Client: My target is signal peptidase I from Katanobacteria. The site mixes acidic, basic and aromatic side chains. How does a nanobody satisfy all three?

Target: MSQIETGNLNKKTLENPETRGWVLGNFIDLSLPFHSKDVEIKWGRHKKGETKDSAYVDVPTKALAILIYGKLSIKFPEQDQDIVLEKEGDYIYNEGRLHHILNVFEDSLLITIRWPSLKA

Starting nanobody: QVQLQESGGGLVQAGGSLRLSCAASGNIISTSDNGWYRQAPGKEREFVASIQSSGETFYADSVKGRFTISRDNAKNTVYLQMNSLKPEDTAVYYCAVDNDSSFSSGPYYSYWGQGTQVTVSS

In silico complex, binder last:
Amino acid sequence: MSQIETGNLNKKTLENPETRGWVLGNFIDLSLPFHSKDVEIKWGRHKKGETKDSAYVDVPTKALAILIYGKLSIKFPEQDQDIVLEKEGDYIYNEGRLHHILNVFEDSLLITIRWPSLKA
Amino acid sequence: QVQLQESGGGLVQAGGSLRLSCAASGNIISTSDNGWYRQAPGKEREFVASIQSSGETFYADSVKGRFTISRDNAKNTVYLQMNSLKPEDTAVYYCAVDNDSSFSSGPYYSYWGQGTQVTVSS
Repeated sequence: MSQIETGNLNKKTLENPETRGWVLGNFIDLSLPFHSKDVEIKWGRHKKGETKDSAYVDVPTKALAILIYGKLSIKFPEQDQDIVLEKEGDYIYNEGRLHHILNVFEDSLLITIRWPSLKA
Repeated sequence: QVQLQESGGGLVQAGGSLRLSCAASGNIISTSDNGWYRQAPGKEREFVASIQSSGETFYADSVKGRFTISRDNAKNTVYLQMNSLKPEDTAVYYCAVDNDSSFSSGPYYSYWGQGTQVTVSS
């Protein structure tokens, strides 16, 4: 319809909690403006004390995670790395979907971008 | 790899209660997002409730105030307490767990249970 869409991603993700922060990608209806096969984006609001263990996935995607505010770490056990993001703009880039463990030290906003966006 | 088994379904009169359980075969519940979905005959599977790795809970509008999701990390189990049941709650209920281990992209859950039938008689 309109070539321009505006809004607020905090509101959008709160009103659609089943998306678990995923706002753009191949999982969006083809007719909607946030559909894309080229990229997927998560608006990741994380609470202090959260921990999440994300398993390895054998896919040829790339990922960039960017800290907007807060403080958290991502451990890559198989790479023997433990990386702390604590300043605006701190990032992690990786290829594939590596096994990693998230630990959240302060309420944080982490934007995750993955490409391409593979359909389930 | 990870297997999920729902239990606790059955036939109940309107106004009654049931508690669904979902046991996971891996020690993954505390570090994953967990959810309950349901599917009535001829309808699409719909979101019911979730508990995220943070402990934060979310509910579909149709069940708010009546259903409560919880988990017991020591037992590696997720629960759905369903109170004030209505005939409209009749469906197969599915447990779901996501730890990004599947080929799926975005908000999809990695593992799904086989489902348990809940039937609410008027």

Consultant: We can compare each variant with the reference, the best design so far. All structures and binding effects here are computed, not measured. Numbering is sequential along each chain, not an antibody scheme. Changed residues are the binder's, and their partners are the target's.

Client: I'm considering F58W/D98Y/S105W. Phe58 rests on Pro17, Asp98 salt-bridges Arg20, and Ser105 hydrogen-bonds to Glu40 and Leu118. Better or worse?

Consultant: Far worse, by prediction, with no reliable pose. Aromatic bulk replacing a salt bridge and a small hydrogen-bond donor may be responsible.

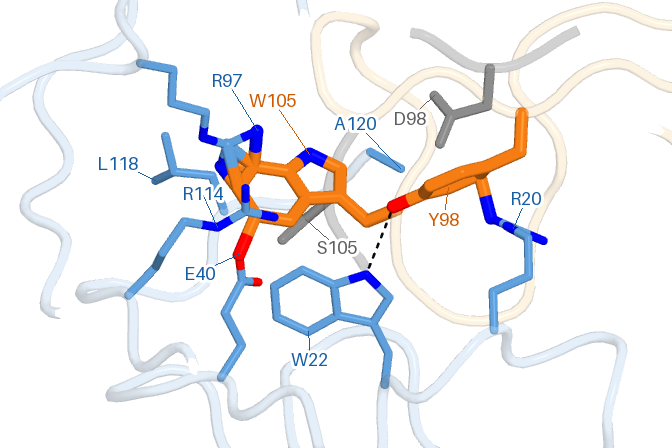
S105W and D98Y near target Arg20 and Glu40, with old side chains gray, new ones orange and target residues blue. Throughout, dashed lines are the polar contacts of just the one model drawn; the description keeps to bonds found in a majority of the models.

Client: Can you tell me how Q52E/S54E/N99K/P107V fares? Gln52 grazes Arg20, Ser54 meets Lys47 and Glu50, Asn99 pairs backbones with Ala55, and Pro107 lies against Thr19, Trp22 and Phe27.

Consultant: Much worse, most likely. No dependable pose emerges, perhaps because valine lacks the ring that shapes CDR3 against those aromatics.

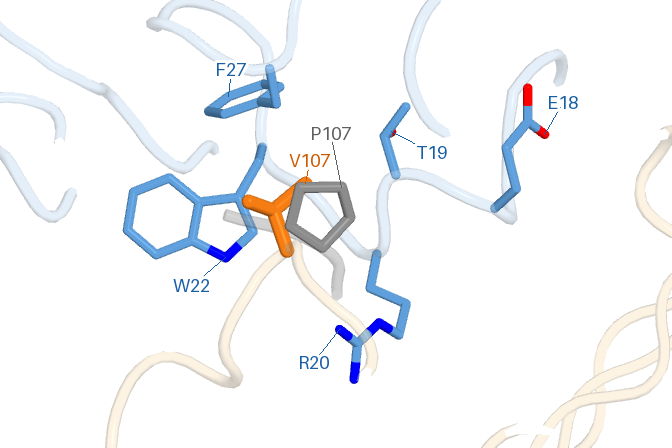
P107V beside target Trp22 and Phe27.

Client: Does E56I/S102N/G106A reduce affinity? Glu56 contacts Lys47, Ser102 skims Val57 and Arg97, and Gly106's backbone bonds to Trp22.

Consultant: Yes, predicted affinity falls sharply, and the placement is uncertain. Position 106 may need glycine's backbone freedom.

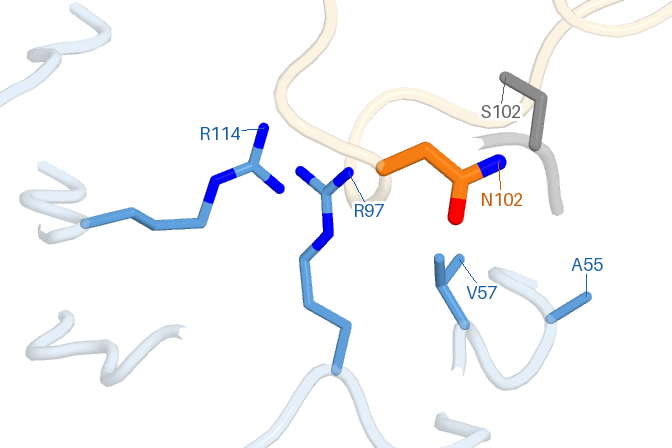
S102N near target Val57 and Arg97, overlaid on the reference pose.

Client: Any penalty from S53N/D98E/P107L? Ser53 hydrogen-bonds to Glu50, Asp98 pairs with Arg20, and Pro107 sits on the aromatics.

Consultant: Yes, a heavy predicted penalty, without a trustworthy pose. Polarity and charge are preserved, so side-chain length or the missing proline may matter.

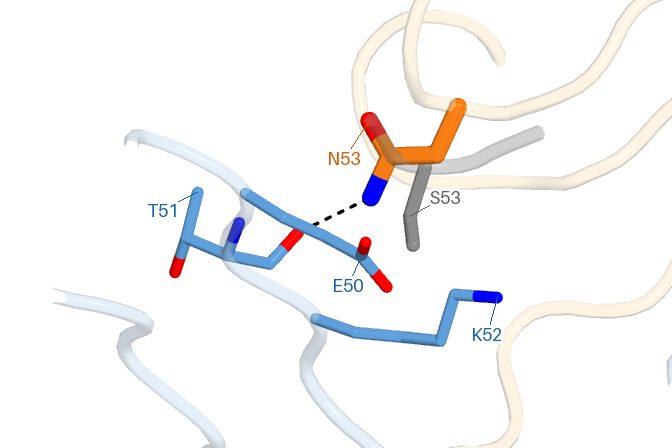
S53N beside target Glu50 and Lys52.

Client: Is binding gained or reduced with Q52W/N99S/S105T? Gln52 brushes Pro17 and Arg20, Asn99 bonds to Ala55, and Ser105 to Glu40 and Leu118.

Consultant: Neither; predicted binding is about level, so the reference stays. Trp52 settles against Pro17 and Arg20, and Ser99 keeps the backbone bond, but Thr105 loses serine's hydrogen bonds. Gains and losses may cancel.

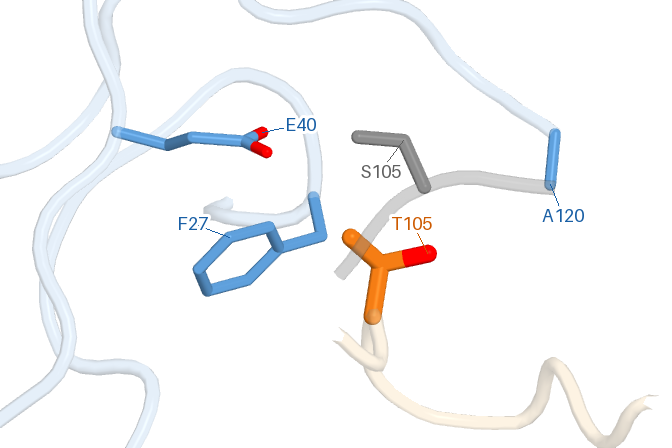
S105T near target Phe27 and Glu40, with the old binder overlaid on the new pose.

Client: Should I order S102T/S105G/P107G/Y108P? Ser102 skims Arg97, Ser105 bonds to Glu40, and Pro107 and Tyr108 both contact Phe27 and backbone-bond to Arg20.

Consultant: Predicted binding drops, and no pose is convincing. Two glycines probably loosen the loop, while proline at 108 has no backbone NH to donate.

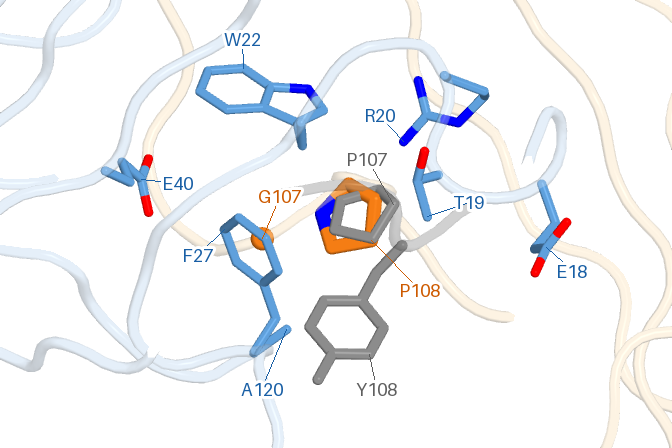
Y108P and P107G near target Arg20, Trp22 and Phe27.

Client: Which way does N99T/D100G/Y108H go? Asn99 bonds to Ala55, Asp100 to target Ser54, and Tyr108 lies on Phe27 and Ala120.

Consultant: Better, most likely, making this the reference. Thr99 and His108 keep the backbone bonds to Ala55 and Arg20, and binder Phe47 reaches Pro17. Gly100 and His108 actually give up contacts, so the gain has no clear explanation.

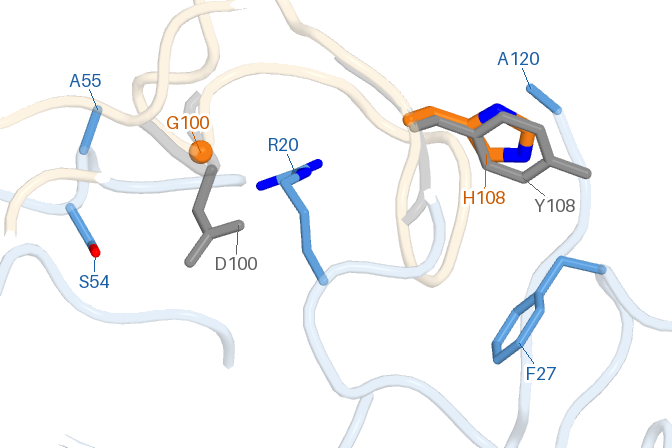
Y108H and D100G near target Arg20, Phe27 and Ser54.

Client: Does T99S/G100D/S102Y/S105V lower affinity? Thr99 holds Ala55, Gly100 and Ser102 graze Val57, and Ser105 bonds to Glu40 and Leu118.

Consultant: Yes, computed affinity decreases. Tyr102 finds Asn94, Arg97 and Arg114, but the binder shifts, and the hydrogen bonds at 99 and 105 disappear. The new contacts apparently cannot make up for them.

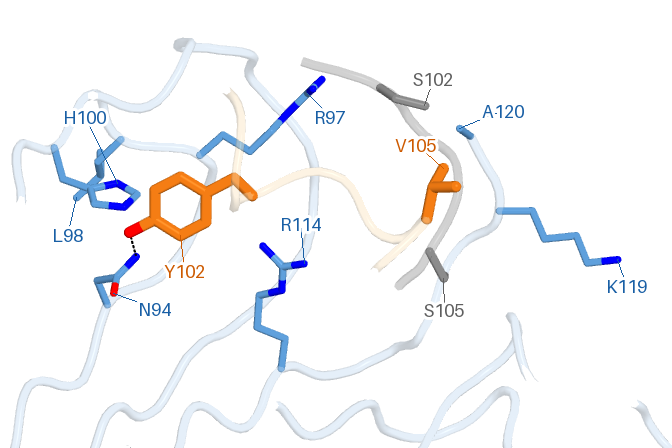
S102Y and S105V near target Asn94, Arg97 and Ala120, with the old binder overlaid on the new pose.

Client: Any cost to Q52E/T99D/S102D/F103D? Gln52 and Ser102 make only glancing contacts, Thr99 bonds to Ala55, and Phe103 leans on Val59.

Consultant: None; it's a predicted bonus, and the new reference. Asp102 salt-bridges Lys119, His108 bonds to Ala120's backbone, and Asp99 retains Ala55. Glu52 and Asp103 make little contact. Added negative charge plausibly suits the nearby lysine and arginines, though no single change can be credited.

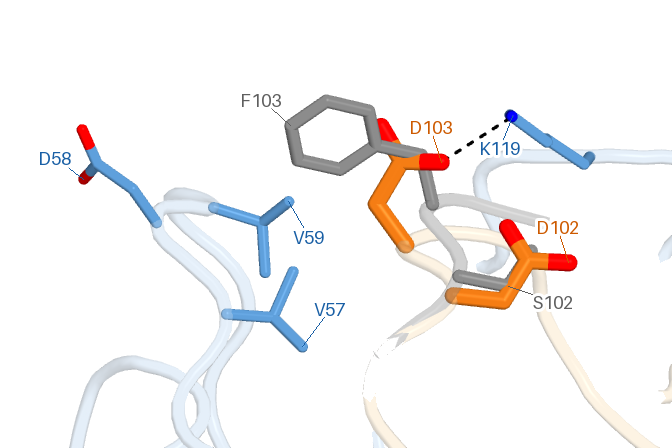
F103D and S102D near target Val59 and Lys119.

Client: Gain or loss with G100Y/D102N/Y109L? Gly100 brushes Ala55, Asp102 pairs with Lys119, and Tyr109 lies against Arg20.

Consultant: A large predicted loss, with the pose unresolved. Neutral asparagine cannot form a salt bridge, and leucine offers arginine no aromatic face; either could contribute.

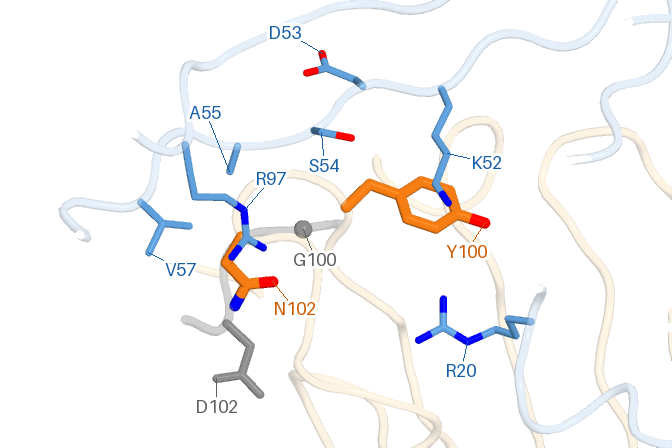
D102N and G100Y near target Ala55, Val57 and Arg97, overlaid on the reference pose.

Client: Is T31S/G106S/P107G worth ordering? Thr31 lies along Thr51 to Asp53, Gly106 bonds to Trp22, and Pro107 covers Trp22 and Phe27.

Consultant: Modelled binding drops steeply, with no settled pose. Replacing the glycine-proline pair may undo the turn that fits this patch.

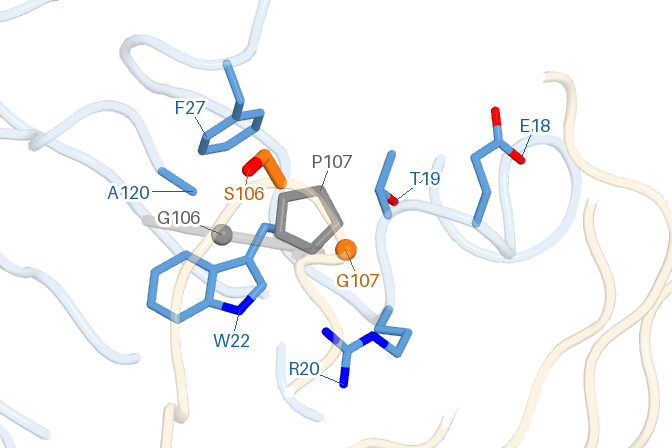
P107G and G106S near target Trp22 and Phe27.

Client: Can you say how S54G/D103H/S105Y does? Binder Ser54 meets Lys47 and Glu50, Asp103 skims Val59, and Ser105 bonds to Glu40 and Leu118.

Consultant: Far worse, most likely. Tyr105 rests on Leu118 and Lys119 but loses both hydrogen bonds, and Asp102's salt bridge breaks. Gly54 and His103 contribute little. The bulky ring may push the loop aside.

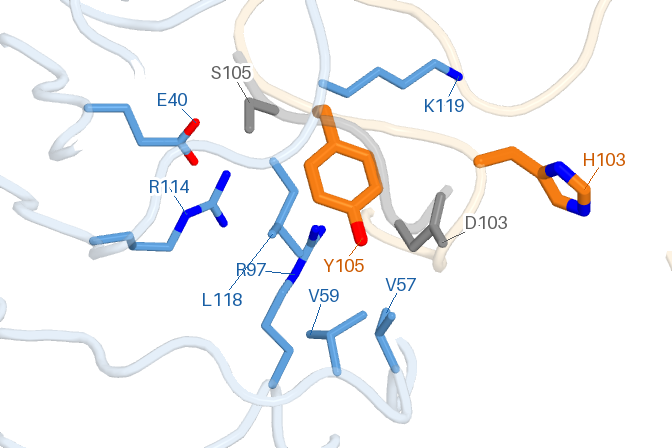
S105Y and D103H near target Glu40, Leu118 and Lys119.

Client: Does D33S/S54D/G100S weaken binding? Asp33 bridges Arg20 and Lys52, binder Ser54 adjoins Glu50, and Gly100 grazes Ala55.

Consultant: Yes, expected affinity falls a long way, and no pose is credible. Removing two salt bridges while putting an acid beside Glu50 could explain it.

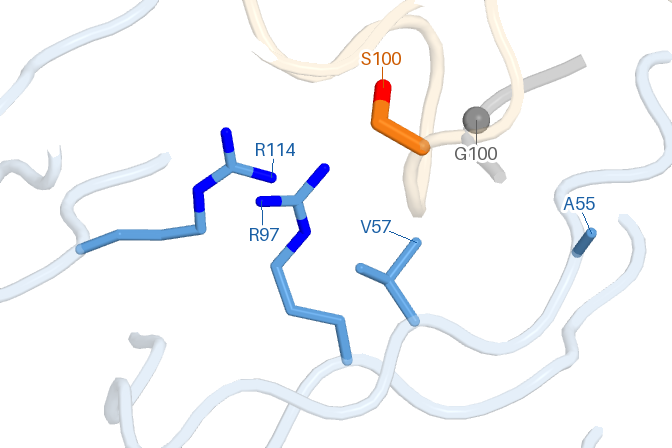
G100S near target Ala55 and Val57.

Client: Any penalty with S53G/D99E/G106P/Y109F? Ser53 bonds to Glu50, Asp99 to Ala55 and Gly106 to Trp22, while Tyr109 contacts Arg20.

Consultant: Yes, a severe one in the prediction, and the placement is doubtful. Position 53 loses its hydroxyl, and proline probably forces the wrong backbone shape at 106.

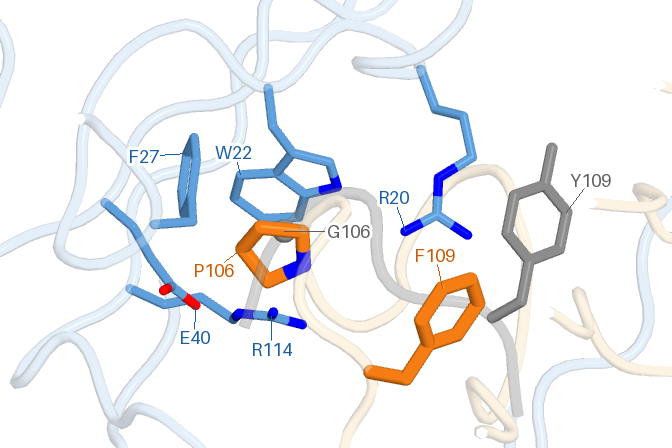
G106P and Y109F near target Arg20 and Trp22.

Client: Is binding gained or reduced with D102Y/S105V/P107G/H108F? Asp102 pairs with Lys119, Ser105 bonds to Glu40, Pro107 covers Trp22, and His108 bonds to Ala120.

Consultant: Greatly reduced, by prediction, with no firm pose. Stripping three polar side chains and the proline probably leaves CDR3 poorly anchored.

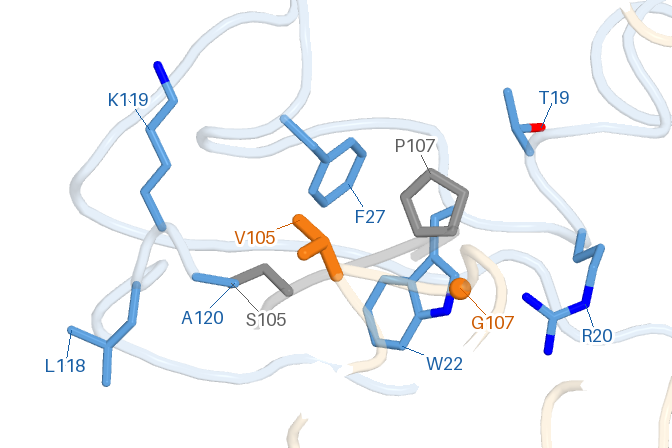
S105V and P107G near target Trp22, Phe27 and Leu118.

Client: So which design is best, and what does this target want?

Consultant: The best carries Q52E/N99D/D100G/S102D/F103D/Y108H. It is predicted to bind far better than the start, with a moderately confident interface.

Final nanobody: QVQLQESGGGLVQAGGSLRLSCAASGNIISTSDNGWYRQAPGKEREFVASIESSGETFYADSVKGRFTISRDNAKNTVYLQMNSLKPEDTAVYYCAVDDGSDDSSGPHYSYWGQGTQVTVSS

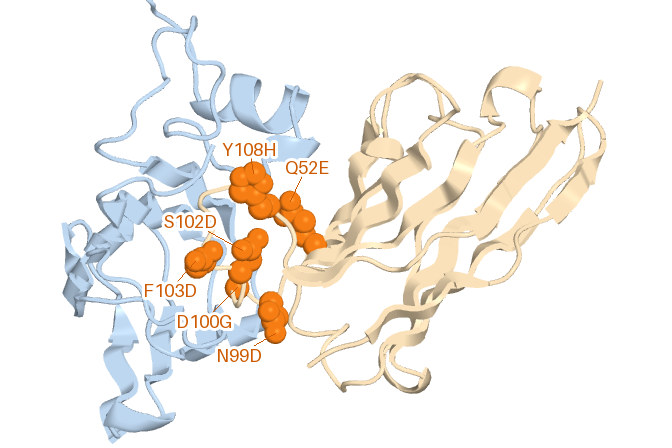
The final complex, with the target pale blue, the binder pale orange and changed side chains as orange spheres.

Consultant: The predictions favor binder aspartates at 33 and 98 facing target Arg20, and at 102 facing Lys119. They favor serines at 53 and 105 for Glu50 and Glu40, Gly106 and Pro107 against the aromatic patch, His108 reaching Ala120, and Tyr109 on Arg20. Thr31 and position 99 supply backbone bonds, so 99 accepts several small polar residues.

They disfavor bulk at 105, removing salt-bridging acids, and replacing Gly106 or Pro107. Because changes always come in groups, each individual preference remains an inference.